The target is a HEPN domain-containing protein from Flavobacteriaceae.

Target sequence: MSKIIQPKDIYKQALAFEKCAKILHEQYDFWDNSTKIGGFMNEALSVELYLKAILLFEKNEIKRTHHFDELFKLLSEESQNEIISLFNNSIDNKKEQEKSLLESIYNSEFTSELIEILPHYKNLFVDVRYKFENKPIYPIIYLSEIRESLKKRCNNLGIL

Starting minibinder: MNVLELARKSPAEVRAFLKEGADFLKEEDPSVDAEAFKKAVEEAPDDSYEILKAFAKVLHAQGQLGNVIYGFQR

Backbone model:
Amino acid sequence: MSKIIQPKDIYKQALAFEKCAKILHEQYDFWDNSTKIGGFMNEALSVELYLKAILLFEKNEIKRTHHFDELFKLLSEESQNEIISLFNNSIDNKKEQEKSLLESIYNSEFTSELIEILPHYKNLFVDVRYKFENKPIYPIIYLSEIRESLKKRCNNLGIL
Amino acid sequence: MNVLELARKSPAEVRAFLKEGADFLKEEDPSVDAEAFKKAVEEAPDDSYEILKAFAKVLHAQGQLGNVIYGFQR
């Protein structure tokens, strides 16, 4: 008899990638950013798996896509609205000031709207692996807030 | 340390850190004009945000932002 995958199984794996990301982010040298890239890859995997845990819980579906915006759109309206609310509440004045500094550094404007951010990050896991191709990537400024908002939705749904 | 933690340090600390960064960039890419970075950092107003912005302008001018982009992330 095949093992039935439970939402908590996916959630535990998302937690493991989150832990890996935190370790790698703590180890990077500001000018030598090789471990920072690994941190972003693990954090992207964590975000993807939190989305998939919610989807499995609500819809009894497992999708193979890495696209955050596709996975998010498949969630219930209740989950989408709560995640947006949690994300918006996680962005305080300090983070808005930090966004303004980053906009000055990158000479570009960034959105703070979750729905507008997700398409930019939709294939983040793949995109960060190929830095040596020198392709432009969207600045990664709210990834941890996205991850924490998804994690909190998992907890509020009772995904243990 | 990320760029936001750097921005909270004193202007003197930020100037010193970024001047060392200019030497690192030159070592990684000999086409870099490290003195342009150091001049911009020294001439910037005595405010950590302004010093960082001045450094970033030279990154743009010399096409170096892509080489350090992950250092300027959260």
């Amino acid at each position: 008899m095949s093992k039935i995958i439970q939402p908590k199984d996916i959630y535990k794996q998302a937690l493991a990638f989150e832990k890996c990301a935190k370790i790698l982010h703590e180890q990077y040298d500001f000018w030598d950013n090789s471990t920072k890239i690994g941190g972003f890859m693990n954090e992207a995997l964590s975000v993807e798996l939190y989305l998939k845990a919610i989807l499995l819980f609500e819809k009894n579906e497992i999708k193979r896509t890495h696209h955050f915006d596709e996975l998010f759109k498949l969630l219930s309206e209740e989950s989408q609205n709560e995640i947006i609310s949690l994300f918006n509440n996680s962005i305080d004045n300090k983070k808005e000031q930090e966004k303004s500094l980053l906009e000055s550094i990158y000479n570009s404007e960034f959105t703070s709207e979750l729905i507008e951010i997700l398409p930019h990050y939709k294939n983040l896991f793949v995109d960060v692996r190929y830095k040596f191709e020198n392709k432009p990537i969207y600045p990664i400024i709210y990834l941890s807030e996205i991850r924490e908002s998804l994690k909190k939705r998992c907890n509020n749904l009772g995904i243990l | 340390m990320n760029v936001l933690e750097l921005a909270r340090k004193s202007p003197a600390e930020v100037r010193a850190f970024l001047k060392e960064g200019a030497d690192f960039l030159k070592e990684e890419d000999p086409s870099v004009d490290a003195e342009a970075f150091k001049k911009a950092v020294e001439e910037a107003p005595d405010d950590s945000y302004e010093i960082l912005k001045a450094f970033a302008k030279v990154l743009h001018a010399q096409g170096q932002l892509g080489n350090v982009i992950y250092g300027f992330q959260r």

All structures and binding effects described here come from computation, not measurement.

Problem: Each round changes the best binder so far, called the parent sequence. Explain what K53Y+F72W does to predicted binding.

Solution: It greatly enhances predicted binding, and this variant becomes the parent sequence. In binder helix 4, Lys53 touches only target Ser104, whereas tyrosine also reaches Leu101. In helix 5, tryptophan keeps Phe72's contacts with target Phe30 and Ile105, adds Trp31, and trades a backbone hydrogen bond to Tyr106 for a bond to Phe30's backbone. The larger rings probably cover this hydrophobic surface better, though their contributions cannot be separated.

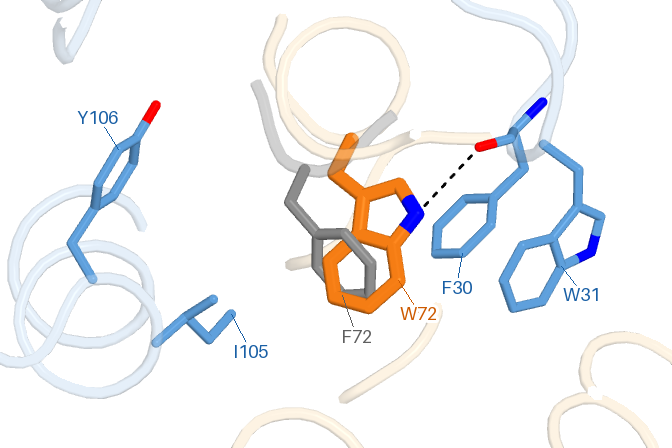
F72W, with the old side chain gray, the new one orange, and target Phe30, Trp31, Ile105 and Tyr106 blue. In every panel, a dashed line is a polar contact in that particular model; some don't hold up in repeat predictions, and the text doesn't count them.

Problem: Would N67Q+Q73M disrupt binding to the target?

Solution: Yes, predicted binding is severely disrupted. In helix 5, glutamine preserves Asn67's hydrogen bonds to target Asn33 and Lys131. In the binder's tail, Gln73 hydrogen-bonds to target Lys36 and the backbone of Ile140, while methionine makes only nonpolar contacts with Pro139, Ile140 and Ile141. Losing that polar anchoring may contribute.

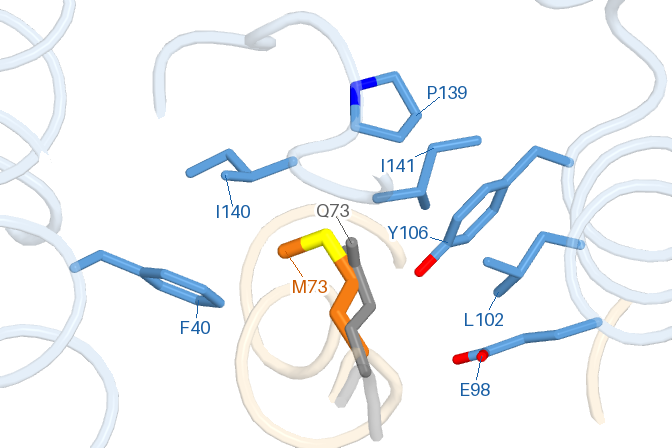
Q73M with target Leu102, Pro139, Ile140 and Ile141.

Problem: What's the predicted effect of G66A+Q73M on binding?

Solution: Negative, and strongly so. In helix 5, Gly66's backbone bond to target Asn33 gives way to an alanine contact with Asn134. Met73 again lacks glutamine's hydrogen bonds, and binder Trp72 loses its bond to target Phe30. Suspicion falls on the recurring Q73M, although it is not tested alone.

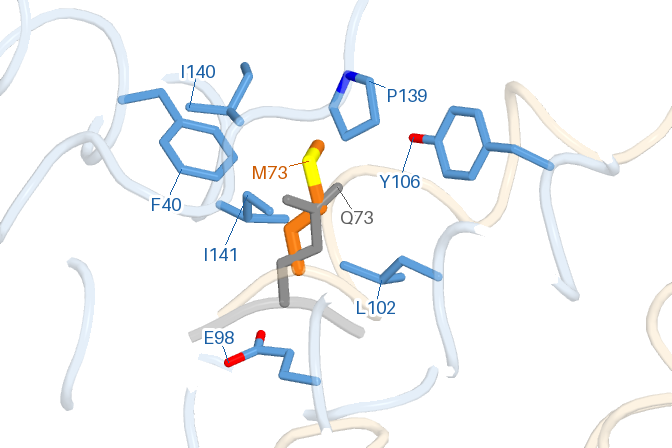
Q73M with target Phe40, Pro139, Ile140 and Ile141.

Problem: State whether G66A+N67Q is favourable or unfavourable for binding.

Solution: Highly unfavourable, as modelled. In the parent sequence, both positions hydrogen-bond through their backbones to target Asn33. The variant cannot be placed reliably on the target, so its contacts are unknown. Enlarging both neighbours may crowd this close approach.

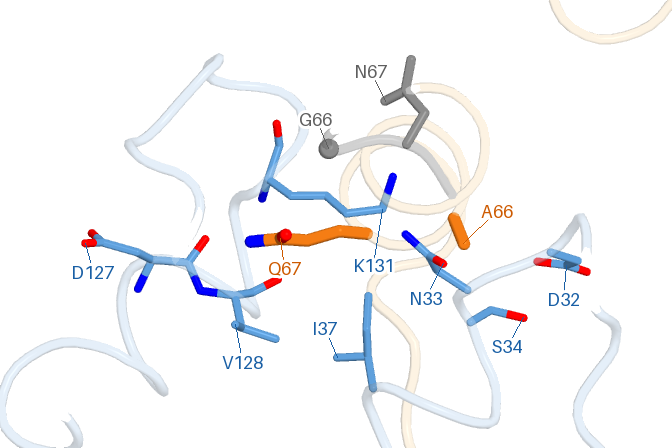
G66A+N67Q laid onto the parent's pose, with target Asn33, Ser34 and Lys131.

Problem: Does the F24K+G66A variant bind the target more tightly than the parent sequence?

Solution: No, predicted binding is essentially unchanged, and the parent sequence stays. In helix 2, lysine lies against target Trp31 as Phe24 does, plausibly using its long hydrocarbon stem. Ala66 keeps the backbone bond to target Asn33. Alanine can therefore be tolerated here, which suggests that its earlier partners, Q73M and N67Q, are the more troublesome changes.

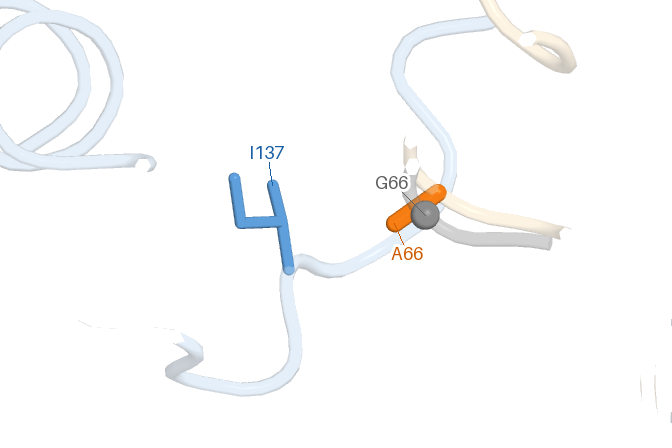
G66A with target Ile137.

Problem: Explain what L52I+W72F does to the binding of the binder.

Solution: It badly impairs predicted binding, and no dependable bound arrangement emerges. In the parent sequence, Leu52 in helix 4 touches target Leu101, and Trp72 hydrogen-bonds to the backbone of target Phe30. Phenylalanine has no ring NH to donate that bond, a possible cause, though this round cannot separate the changes.

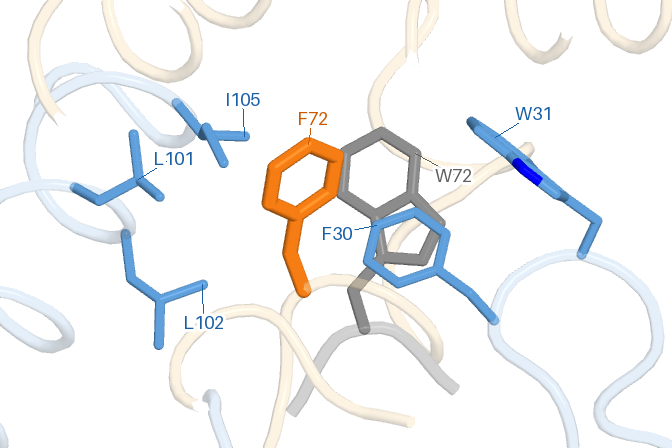
W72F with target Phe30, Trp31, Leu102 and Ile105.

Problem: Would Y53K+Q73M disrupt binding to the target?

Solution: Yes, the model predicts heavy disruption. Lys53 hydrogen-bonds to target Ser104 but gives up tyrosine's contact with Leu101. Met73 retains the backbone bond to target Lys36 but cannot make glutamine's bond to Ile140. Either loss could matter.

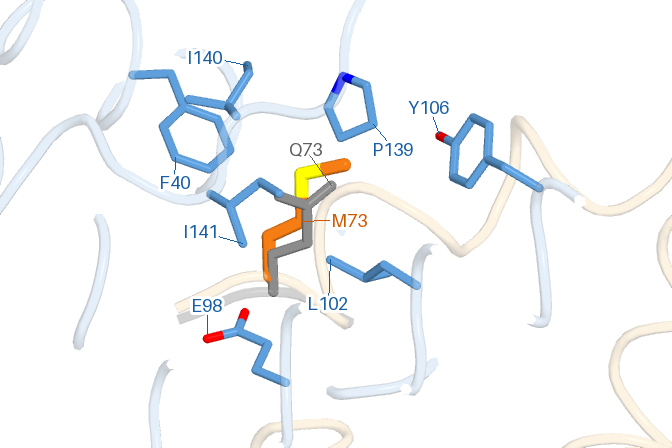
Q73M with target Phe40, Leu102, Pro139 and Ile140.

Problem: What's the effect of R8M+Q73R on binding?

Solution: Negative, by a wide predicted margin. In helix 1, Arg8 hydrogen-bonds to target Gln97, which methionine only grazes. Arg73 keeps a bond to the backbone of target Ile140 and gains a salt bridge with Glu43, but leaves Leu102 and Lys36. Bonding to Ile140 is apparently not enough, and glutamine's particular fit may matter too.

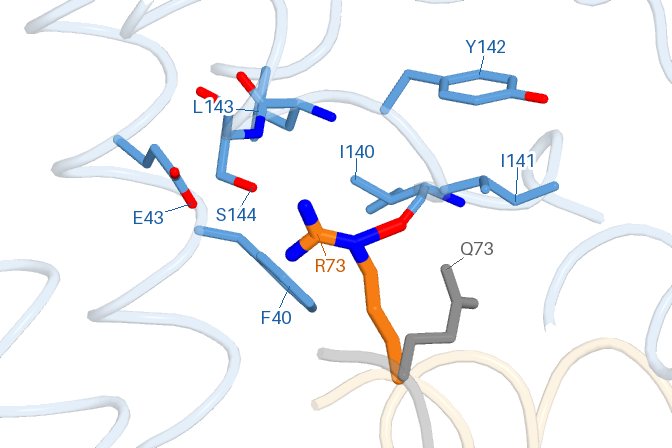
Q73R with target Phe40, Glu43 and Ile140.

Problem: State whether L25M+I69M is favourable or unfavourable for binding.

Solution: The prediction is very unfavourable. Like the residues they replace, Met25 in helix 2 touches target Trp31 and Met69 in helix 5 touches Tyr106, so these contacts do not explain the result. Elsewhere, binder Gly66 and Trp72 lose their bonds to target Asn33 and Phe30, perhaps because the flexible methionines seat helix 5 differently.

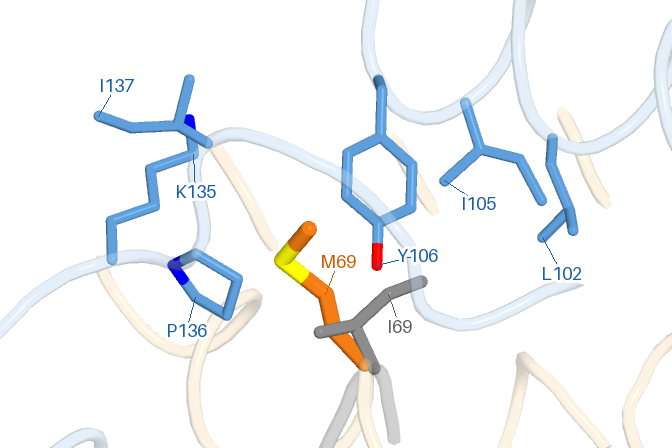
I69M with target Leu102, Ile105 and Tyr106.

Problem: Does the R8K+Q73N variant bind more tightly than the parent sequence?

Solution: No, binding is predicted to be much weaker, and the variant's position on the target is uncertain. Both changes keep the general chemistry but shorten the side chain. Lys8 and Asn73 might fall short of target Gln97 and Ile140, which arginine and glutamine reach.

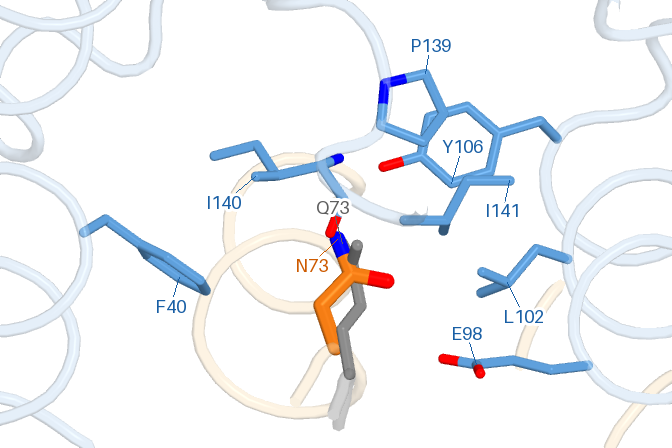
Q73N with target Phe40, Leu102 and Ile140.

Problem: Explain what F17Y+G71Y does to binding.

Solution: It sharply impairs computed binding, leaving no trustworthy model of the complex. In the parent sequence, Phe17 in helix 2 rests against target Phe30 and Trp31, and Gly71 in helix 5 makes a backbone bond to Asn33. A hydroxyl may suit the first site poorly, and a whole ring may not fit the second.

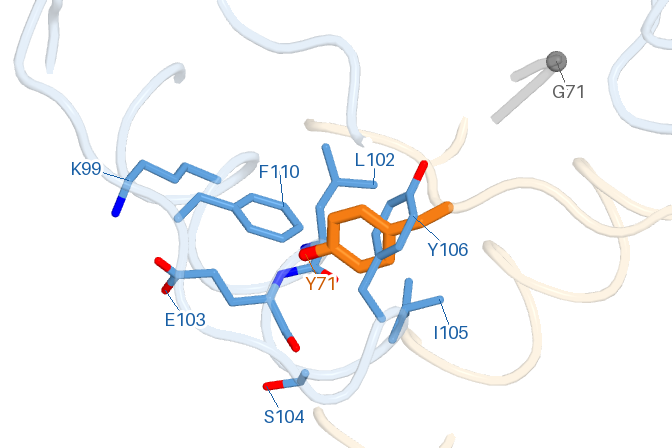
G71Y laid onto the parent's pose, with target Leu102, Ile105 and Tyr106.

Problem: Would N2H+A56G disrupt binding to the target?

Solution: Yes, the predicted disruption is large, and the binder finds no well-defined placement. In the parent sequence, Asn2 in the opening loop makes a backbone bond to target Tyr28, and Ala56 touches Ile105. Glycine removes that methyl group and may loosen helix 4, though histidine could also be responsible.

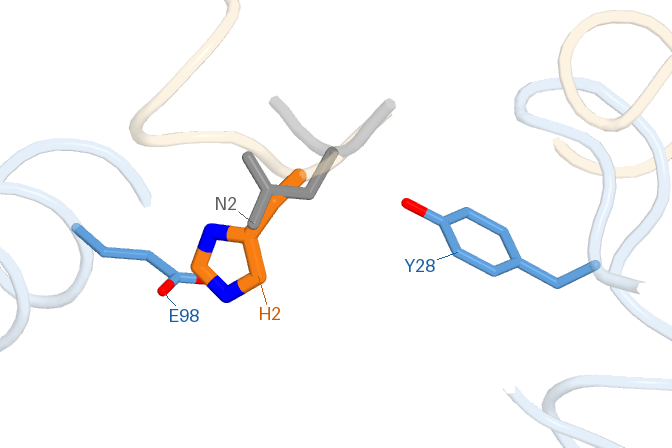
N2H laid onto the parent's pose, with target Tyr28 and Glu98.

Problem: What's the effect of F24K+W72F on binding?

Solution: Negative, with a steep predicted drop and an unresolved binding position. Both original residues touch target Trp31. Since F24K is tolerated alongside G66A, while both variants carrying W72F fare badly, the likelier cause is losing tryptophan's broad ring and its bond to target Phe30.

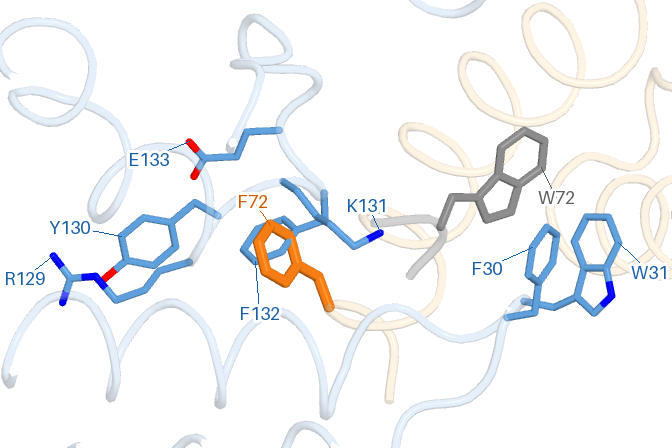
W72F laid onto the parent's pose, with target Phe30, Trp31 and Lys131.

Problem: State whether F24K+L52I is favourable or unfavourable for binding.

Solution: Favourable in the prediction, and this variant becomes the parent sequence. Lys24 maintains contact with target Trp31. Position 52 switches from target Leu101 to Ile105, which binder Val3 now touches too. Isoleucine's branched shape may fit this patch better, though neither change is tested alone. The result also strengthens the case against W72F, their shared partner in earlier rounds.

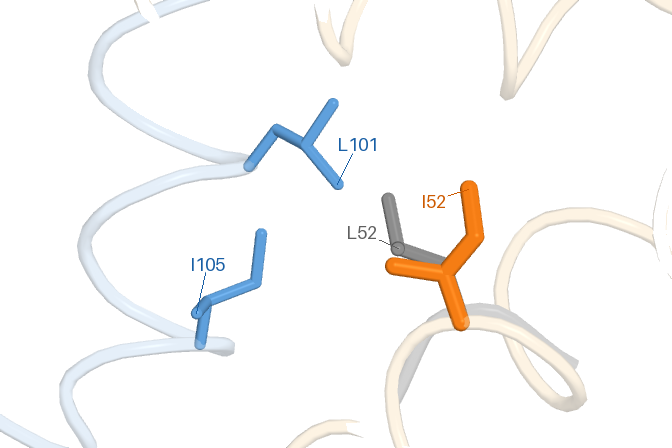
L52I with target Leu101 and Ile105.

Problem: Does the L4K+Q73D variant bind more tightly than the parent sequence?

Solution: No, modelled binding is far weaker, with no reliable geometry to inspect. In the parent sequence, Leu4 in helix 1 nestles among target Lys94, Gln97, Glu98 and Leu101, where lysine could meet a like charge. Aspartate is shorter than Gln73 and lacks its hydrogen-bond donor. Either change could be costly.

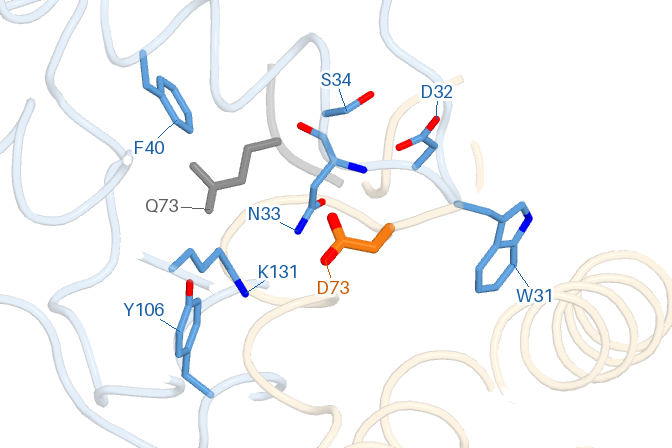
Q73D laid onto the parent's pose, with target Asn33, Phe40 and Tyr106.

Problem: Explain what N2L+G21F does to binding.

Solution: It greatly impairs predicted binding. Asn2 and Gly21, the latter in helix 2, only brush the target, whereas Leu2 meets target Phe30 and Phe21 meets Trp31. However, the binder shifts: its Met1 loses a backbone bond to target Tyr28, and its Leu4 leaves Gln97 and Leu101. The added bulk seems to displace the existing fit.

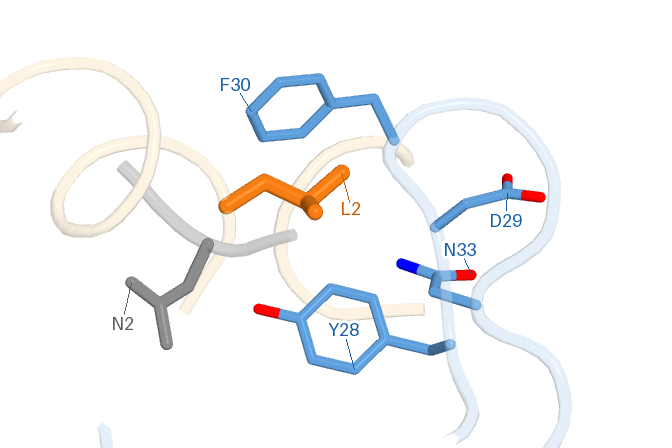
N2L, with the old binder laid onto the new pose, beside target Tyr28 and Phe30.

Problem: Would R8H+W72I disrupt binding to the target?

Solution: Yes, computed binding suffers greatly. His8 loses arginine's hydrogen bond and scarcely reaches target Gln97. Ile72 touches target Phe30, Leu102 and Ile105, but loses Trp31 and the bond to Phe30's backbone. Together with the W72F variants, this suggests that hydrophobicity alone cannot replace tryptophan.

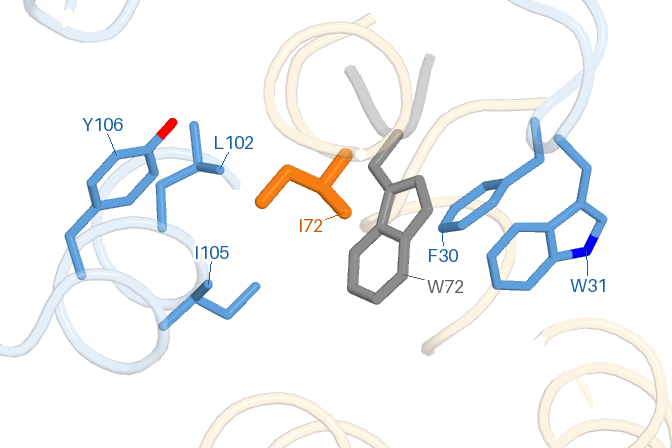
W72I with target Phe30, Trp31, Leu102 and Ile105.

Problem: What's the effect of M1L+L25I on binding?

Solution: Negative, and the predicted loss is large. At the binder's N-terminus, Leu1 exchanges methionine's backbone bond to target Tyr28 for contact with Phe30. Ile25 still touches target Trp31, but binder Trp72 loses its bond to target Phe30, and binder Tyr53 leaves Leu101. These modest changes may unsettle the wider interface.

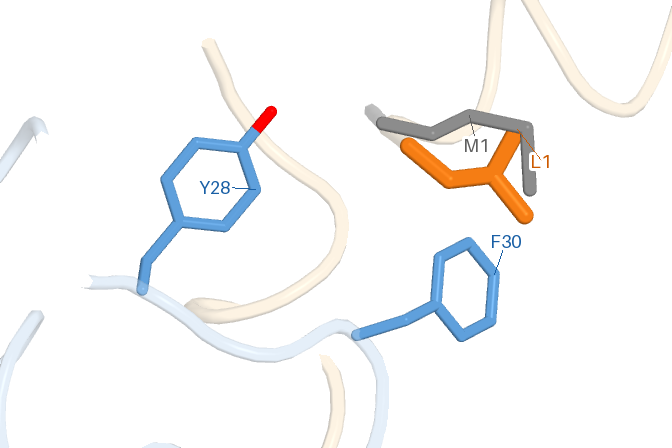
M1L with target Tyr28 and Phe30.

Problem: State whether N67H+R74K is favourable or unfavourable for binding.

Solution: Unfavourable in the prediction, so the parent sequence stays. His67 keeps the backbone bond to target Asn33. At the binder's C-terminus, Arg74 forms salt bridges with target Glu98 and Glu145, while lysine forms neither and sits near the like charge of Lys94. Arginine's broad charged group probably spans these acids better, though histidine may contribute to the loss.

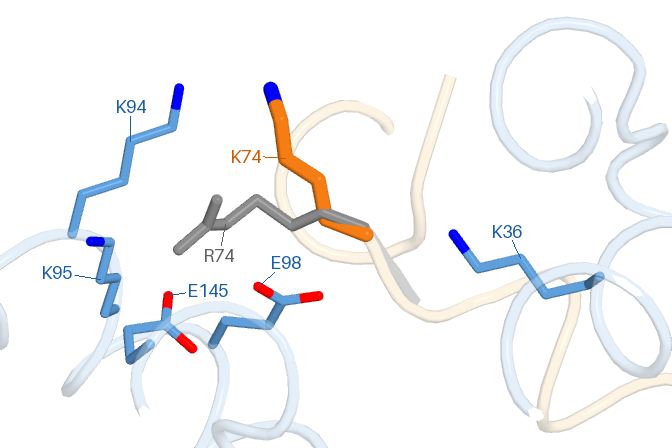
R74K with target Lys94, Glu98 and Glu145.

The best design overall carries F24K+L52I+K53Y+F72W and is predicted to bind far better than the starting binder: MNVLELARKSPAEVRAFLKEGADKLKEEDPSVDAEAFKKAVEEAPDDSYEIIYAFAKVLHAQGQLGNVIYGWQR

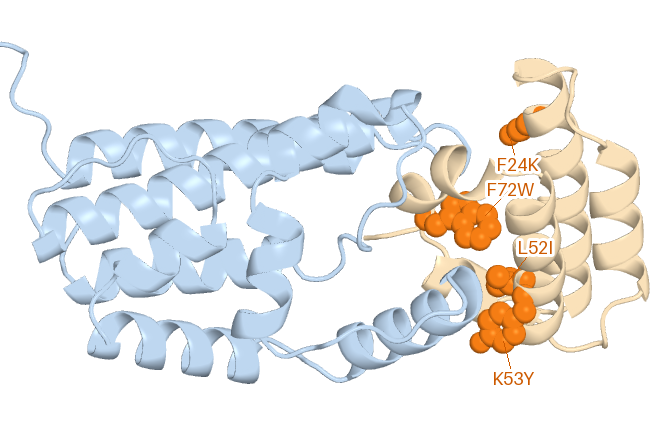
The final complex, with the target pale blue, the binder pale orange and the changed side chains as orange spheres.

The predictions favour a binder that closely covers the target's hydrophobic Phe30, Trp31, Leu101, Ile105 and Tyr106. Binder Trp72 appears central, combining a large ring with a hydrogen bond to the target backbone. Tyr53 and Ile52 suit the target helix bearing Leu101 and Ile105, supported by binder Leu4 and Ala56. Binder Phe17, Leu25 and Ile69 supply further nonpolar contact, while position 24 accepts lysine.

Around this patch, the predictions favour polar side chains with the right reach: binder Arg8 for target Gln97, Gln73 for the backbone of Ile140, and Arg74 for Glu98 and Glu145. Binder Gly66, Asn67 and Gly71 suit the close approach to target Asn33, although alanine can be tolerated at 66.

They disfavour shrinking Trp72, replacing Gln73 or those arginines, and putting large rings in place of Gly21 or Gly71. Because every change is tested with a partner, these preferences are inferences, best supported at positions 72 and 73, where the same trend recurs with different partners.